Designing a minibinder against a Bacteroidota response regulator

The target is a response regulator from Bacteroidota, possibly a single domain of the full protein.

Target sequence: MKPQIIKEFSILLVEDDSVANYLATHKLNHLGIENVSCVENGLDALTYIENNTCPDIIFLDINMPIMDGFEFLAEKEANNMCPDSKVVIVTSSLRPCDREKSNEFTSVVDFLEKPLSYPKIEDILLKISLNRVA

Starting binder, 76 residues: SLSRRQRILIAELVDILPEEVKENLDALGVAKKFYKLSKAQRDKKLMEFARRSIPLIEGGASPEEIEKAMDEIFAQ

This is the structural model for those sequences.
């Protein structure tokens, strides 16, 4: 029996690029996940989690206008918002300091480098699914 | 030359393409089509290509049909 991705996951994409959001949504839909929402900066992400049911998974870009991903994480954790949401950082940055900083946030379960491909999405969704079931 | 952001988006777009299409329209070939466009034009053409290619792929379109759609988008 093979492990399977939980199709009922609710996912929030926090990414300022509309093409990136469209492509990521398509890949998630292809994997069977339909509950996908997108916001384009950290402030809109805070507003989303204040006003909506907490997503199961947040894919979070660090480099965004208005409020960056680390500022979002700091506010989310300072206010104990959606403490059970799993955050996956997705970034074009290769800076070791950003990876180290991401590890300081308890909600962050992984740090992925762009491009966000089917294998990367599939691997992280399987990892989170296995942890949920166990 | 293309920015890191643009190269990343092209790679993410190419990731959805069938293998037969990738042999004729790899990331470098796609990048060449965007090379002289403004930032706004590139984003528009990337979105347009993604929106046209996804239904074609899901409907079983041939590699030739997908490449034709790309050519039409960049001929505008």
């Amino acid at each position: 029996m093979k492990p399977q991705i939980i199709k009922e996951f609710s996912i929030l994409l926090v990414e300022d690029d509309s093409v990136a959001n469209y492509l990521a949504t398509h890949k998630l839909n292809h994997l069977g996940i339909e509950n996908v929402s997108c916001v384009e900066n950290g402030l809109d992400a805070l507003t989303y989690i204040e006003n909506n049911t907490c997503p199961d998974i947040i894919f979070l870009d660090i480099n965004m206008p208005i409020m960056d991903g680390f500022e979002f994480l700091a506010e989310k954790e300072a206010n104990n918002m959606c403490p059970d949401s799993k955050v996956v950082i997705v970034t074009s940055s290769l800076r070791p300091c950003d990876r180290e900083k991401s590890n300081e946030f308890t909600s962050v379960v992984d740090f992925l480098e762009k491009p966000l491909s089917y294998p990367k999405i599939e691997d992280i969704l399987l990892k989170i699914s296995l942890n949920r079931v166990a | 030359s293309l920015s890191r952001r643009q190269r990343i988006l092209i790679a993410e777009l190419v990731d959805i393409l069938p293998e037969e299409v990738k042999e004729n329209l790899d990331a470098l070939g796609v990048a060449k089509k965007f090379y002289k466009l403004s930032k706004a034009q590139r984003d528009k053409k990337l979105m347009e290509f993604a929106r046209r290619s996804i239904p074609l792929i899901e409907g079983g379109a041939s590699p030739e049909e997908i490449e034709k759609a790309m050519d039409e988008i960049f001929a505008q």

The site spans a target helix bearing Val19, Tyr22, Leu23, His26, Lys27 and His30, along with Asp17, Ser92 and the stretch from Lys114 to Pro119. The binder initially meets it with its first and third helices. All structures and outcomes here are computed predictions, and binding has not been measured. Each step mutates the template, the best binder so far, and is compared with it.

What happens when the binder's Ala11 goes to Val and Asp43 to Ala? The pair is predicted to be severely damaging. Ala11, in the first helix, rests against the target's Pro115, while the loop residue Asp43 only grazes target Val19. The variant cannot be placed reliably. Branched valine suits helices less well than alanine, but either mutation could be responsible.

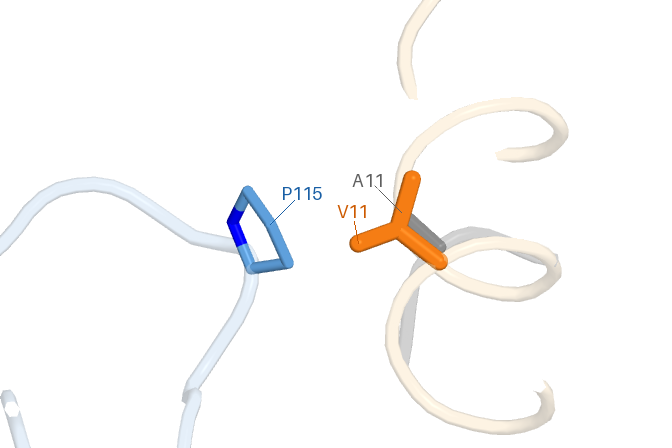
Ala11 to Val beside target Pro115, with the old side chain gray, the new one orange and target residues blue. Here and below, any dashes link polar atoms that lie close in one sampled model; a bond that most other predictions lack is treated as absent in the text.

How do Glu12 to Lys and Ala50 to Val fare? The calculation strongly disfavors them, and the binder's position becomes uncertain. Glu12 lies along the target's Pro115 and Leu116, hydrogen-bonding to the Leu116 backbone and making a backbone hydrogen bond with target Lys27. Ala50, in the third helix, touches target Tyr22. Reversing the charge near the target's lysines may cause repulsion.

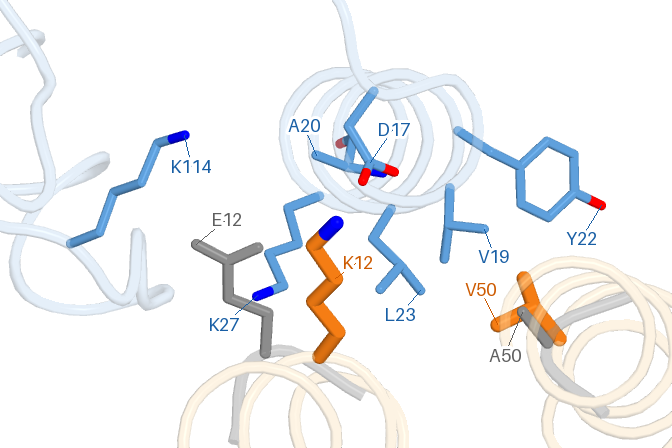
Glu12 to Lys and Ala50 to Val, overlaid on the template's pose near target Tyr22, Lys27 and Lys114.

What about Leu13 to Ile alone? This variant is expected to be a weaker binder. Leu13 meets the target's Leu23, whereas isoleucine yields no dependable arrangement. The two are equally large and hydrophobic, so branching next to the backbone is the likely problem.

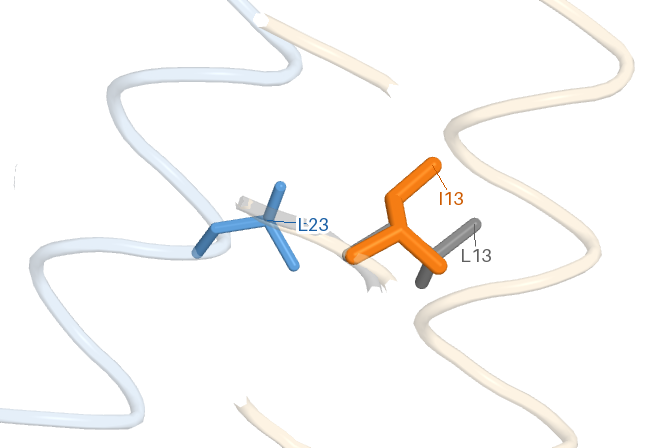
Leu13 to Ile beside target Leu23.

What follows from Leu9 to Met with Asp15 to Asn? They are predicted to destabilize the complex greatly, leaving no clear binding mode. Leu9 covers the target's Asp17, Val19 and Ala20. Asp15 forms a salt bridge with target Lys27 and a hydrogen bond to the target's Tyr118 backbone. Neutral asparagine cannot make that bridge, though flexible methionine may also fit poorly.

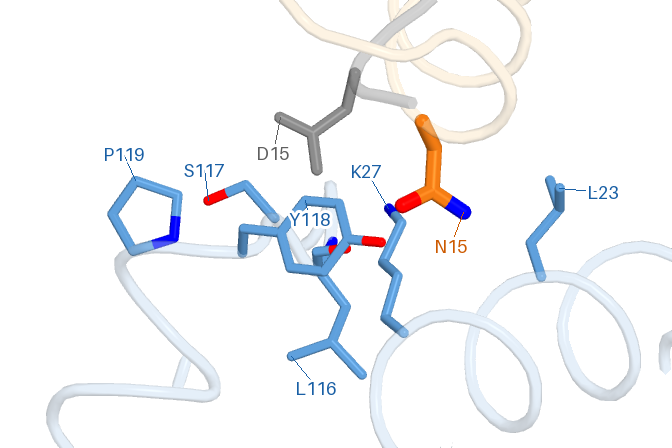
Asp15 to Asn, overlaid on the template's pose near target Lys27, Ser117 and Tyr118.

How does Arg4 to Phe combine with Ala50 to Val? The pair is predicted to be tolerated, without gain, so the template stays. Phe4 leans on the target's Ser92, which arginine only brushed, and Val50 reaches target Leu23 as well as Tyr22. The binder's Arg5 gains salt bridges to target Glu15 and Asp16, while its Ile16 replaces Leu13 against target Leu23. Valine's acceptability here points toward Glu12 to Lys as the earlier problem.

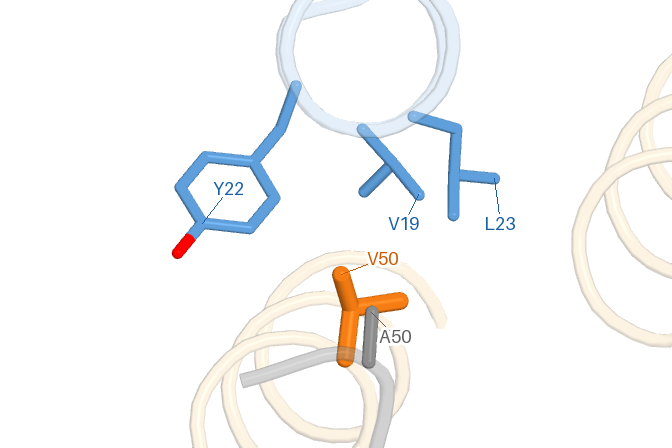
Ala50 to Val beside target Val19, Tyr22 and Leu23.

What do Leu9 to Asp and Ile16 to Asn do? A much weaker binder is expected. Leu9 sits against the target's Val19 and Ala20, and Ile16 against target His26 and Lys27; the variant finds no convincing placement. Polar groups are costly to bury, and the new aspartate may also repel target Asp17.

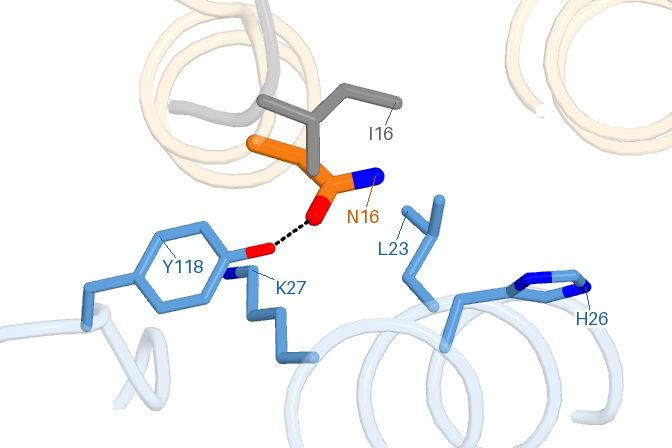
Ile16 to Asn near target Leu23, His26 and Lys27.

What is the effect of Arg5 to Gly with Ala50 to Trp? The calculation disfavors this step heavily and cannot settle on a pose. Glycine removes Arg5's salt bridge to the target's Asp17 and tends to loosen helices. Tryptophan may overfill the space beside target Tyr22 that accepted valine. Their separate effects are unknown.

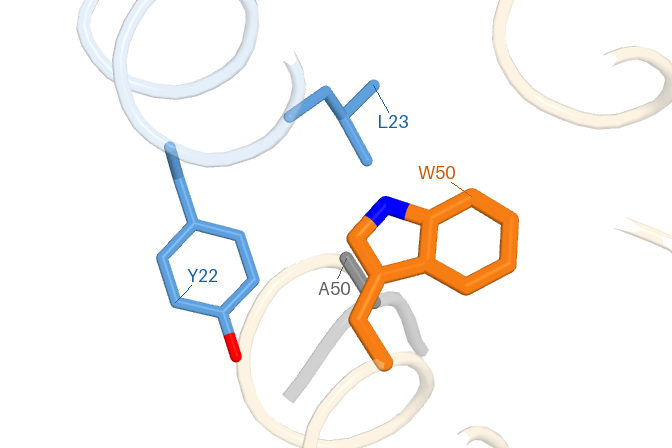
Ala50 to Trp beside target Tyr22 and Leu23.

How do Glu12 to Gln and Leu46 to Val compare with the template? They are predicted to be very damaging, with no trustworthy docking. Glutamine keeps Glu12's shape but drops its charge, which may weaken the hydrogen bond to the target's Leu116 backbone. Leu46 hardly reaches target Val19, though shortening it could disturb the binder's own core.

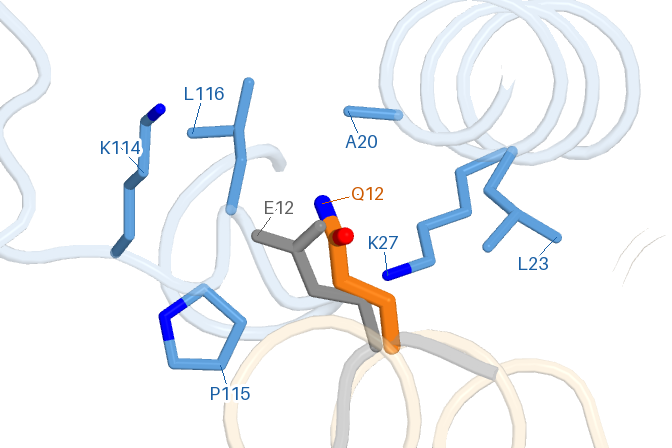
Glu12 to Gln near target Lys27, Lys114, Pro115 and Leu116.

What comes of Asp15 to Glu with Leu46 to Phe? The predicted result is a sharply destabilized complex, its geometry unresolved. Glutamate retains the charge Asp15 offers the target's Lys27 but extends it farther. Phenylalanine adds bulk to the third helix, where Leu46 just skims target Val19. This step cannot separate the two.

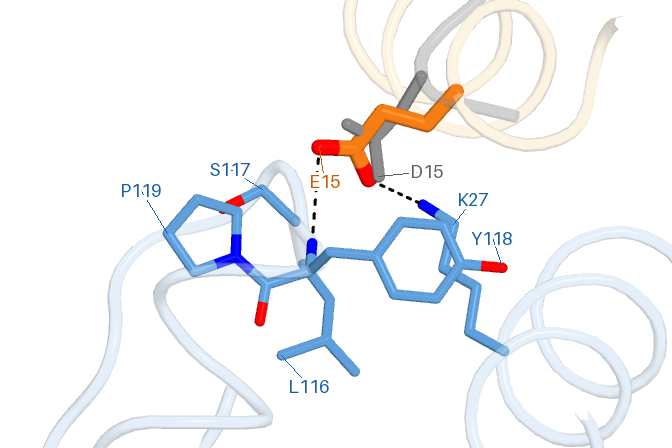
Asp15 to Glu near target Lys27, Ser117 and Tyr118.

What does Ala11 to Glu do by itself? It is predicted to be advantageous and enters the template. Like alanine, glutamate rests against the target's Pro115, so the contacts do not explain the gain. It suits a helix, and its charge may complement nearby target Lys114.

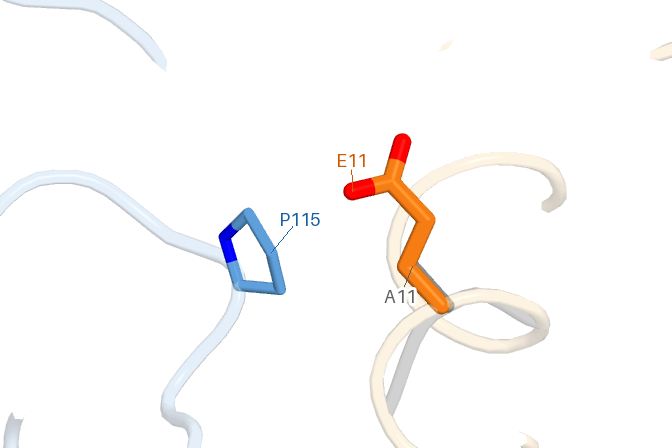
Ala11 to Glu beside target Pro115.

How do Leu13 to Phe and Ser38 to Val fare? The calculation favors them, and both are carried forward. Phe13 keeps leucine's contact with the target's Leu23, perhaps filling the space better without isoleucine's early branch. Position 38, in the second helix, has no lasting target contact before or after. The binder's Arg4 settles against target Ser92, while its Leu9, Glu12 and Ile54 lose touch with target Asp17, Leu116 and Tyr22, respectively. Neither mutation can take sole credit.

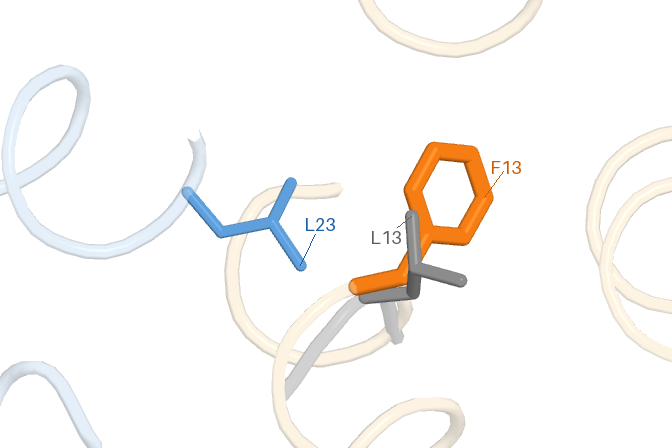
Leu13 to Phe beside target Leu23.

What happens with Ile8 to Pro and Glu58 to Leu? This variant is expected to be a far weaker binder, and its placement is unreliable. Ile8 nestles among the target's Ser92, Lys114 and Pro115, and proline probably kinks the helix there. Leucine also cannot reproduce Glu58's hydrogen bond to target His26.

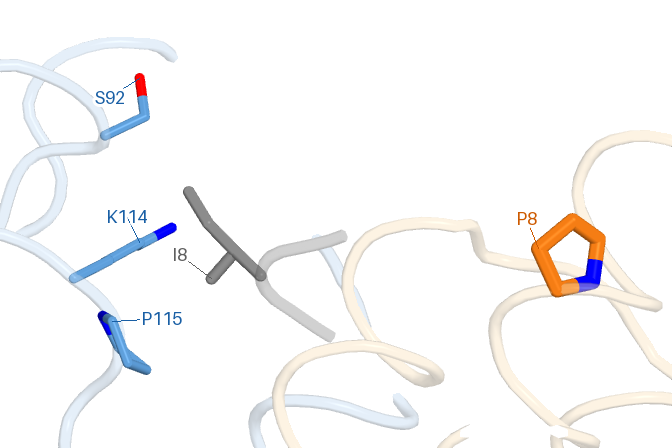
Ile8 to Pro, overlaid on the template's pose near target Ser92, Lys114 and Pro115.

What about Asp15 to Glu alongside Lys33 to Arg? Together they are predicted to stabilize the complex, and both join the template. Glu15 preserves the bonds to the target's Lys27 and Tyr118 backbone and now also lies against Tyr118. Arg33 reaches target Tyr22, which lysine did not steadily touch.

The binder shifts: its Phe34 meets target Val19, Glu20 hydrogen-bonds to target His26, and Glu12 regains target Leu116. Its Leu46 and Met47 lose contacts, and Arg5 loses a salt bridge to target Asp16. The earlier result with Glu15 may therefore reflect Leu46 to Phe, although the template has since changed.

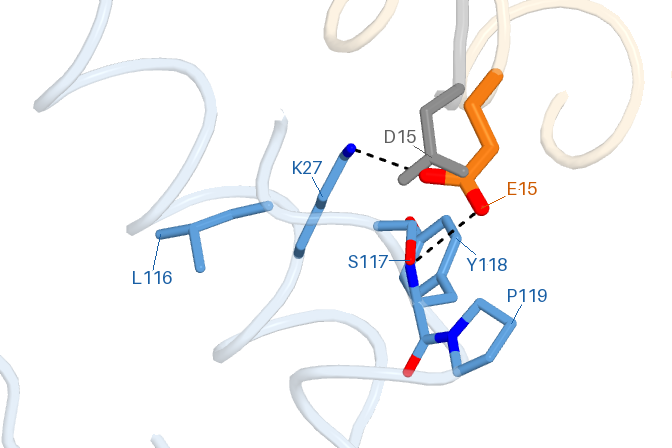
Asp15 to Glu near target Lys27, Ser117 and Tyr118.

What follows from Glu19 to Gln and Glu20 to Gln? The pair is predicted to be highly damaging. Yet Gln20 keeps the hydrogen bond to the target's His26, and Gln19 sits against target His30, which glutamate scarcely touched. The contacts offer no explanation; the loss of negative charge near a basic stretch of the target is one possibility.

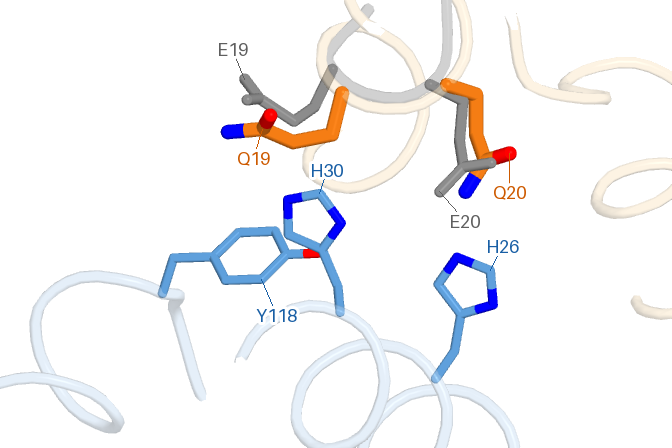
Glu19 to Gln and Glu20 to Gln near target His26, His30 and Tyr118.

How do Ile8 to His and Glu12 to Phe turn out? They are strongly disfavored by the calculation, which finds no credible arrangement. Histidine puts a polar ring where isoleucine fits against the target's Pro115. Phenylalanine cannot supply Glu12's side-chain hydrogen bond to the target's Leu116 backbone and may crowd the interface.

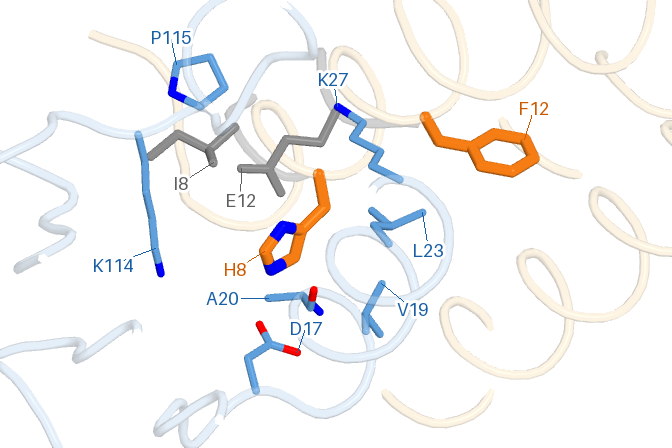
Ile8 to His and Glu12 to Phe, overlaid on the template's pose near target Lys27, Lys114 and Pro115.

What do Pro18 to Val and Glu20 to Asp bring? A stronger binder is expected, and it becomes the template. Asp20 keeps both the charge and the hydrogen bond to the target's His26. Neither residue at binder position 18 steadily touches the target, and Glu12 loses its backbone hydrogen bond with target Lys27. The contacts leave the gain unexplained, though replacing proline may regularize the first helix.

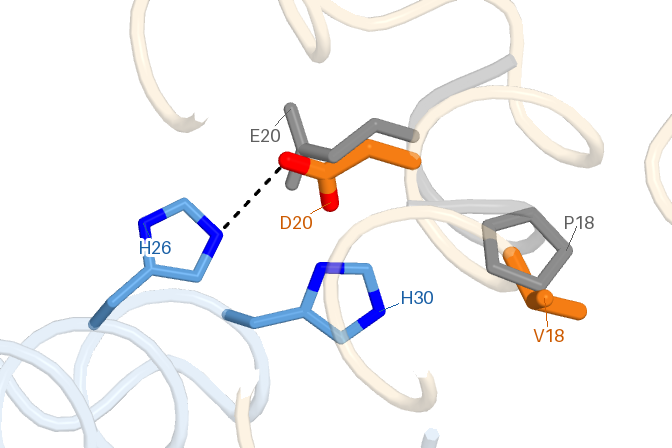
Pro18 to Val and Glu20 to Asp, with target His26 and His30.

What is the effect of Asp20 to His with Glu23 to Trp? The calculation is essentially indifferent, so neither is adopted. His20 retains the hydrogen bond to the target's His26 and lies against both His26 and His30, while Trp23 gives up glutamate's hydrogen bond to His30. The binder's Glu19 meets that histidine, and its Glu12 recovers the bond with target Lys27. Gains and losses may cancel, and a charge at position 20 appears dispensable.

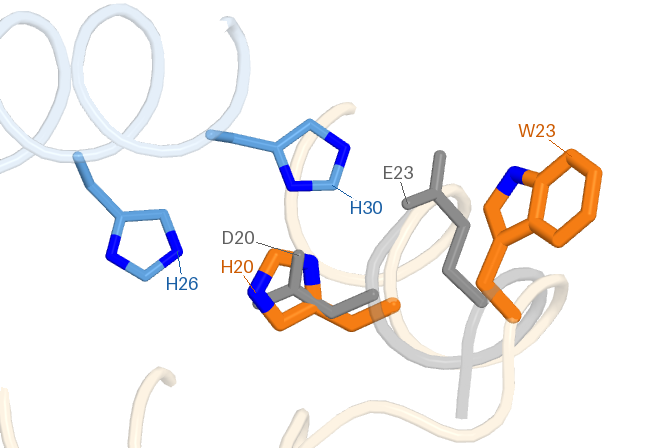
Asp20 to His and Glu23 to Trp near target His26 and His30.

The best design carries Ala11 to Glu, Leu13 to Phe, Asp15 to Glu, Pro18 to Val, Glu20 to Asp, Lys33 to Arg and Ser38 to Val. It is expected to be a much stronger binder than the start, with a confidently modelled interface in which the second helix takes over from the third.

Final sequence: SLSRRQRILIEEFVEILVEDVKENLDALGVAKRFYKLVKAQRDKKLMEFARRSIPLIEGGASPEEIEKAMDEIFAQ

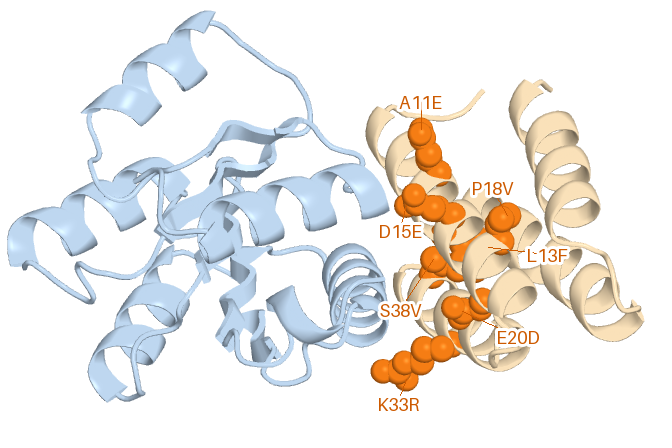
The final complex, with the target pale blue, the binder pale orange and side chains that differ from the start as orange spheres.

Against this target, the predictions favor a hydrophobic center. The binder's Ile8 sits by target Pro115, while its Leu9, Phe13, Ile16, Phe34, Leu37 and Val38 cover target Val19, Ala20, Tyr22 and Leu23. Around these they favor polar partners: binder Arg5 for target Asp17, Glu11 beside target Pro115, Glu12 for the target's Leu116 backbone, Glu15 for target Lys27 and the Tyr118 backbone, Arg33 against target Tyr22, and a hydrogen-bonding residue at position 20 for target His26.

They disfavor isoleucine at binder position 13. On the weaker evidence of paired mutations, they also argue against removing the acid at 12 or 15, neutralizing 19 and 20 together, placing polar residues at 8, 9 or 16, introducing glycine or proline early in the first helix, and resizing Leu46 or putting tryptophan at 50.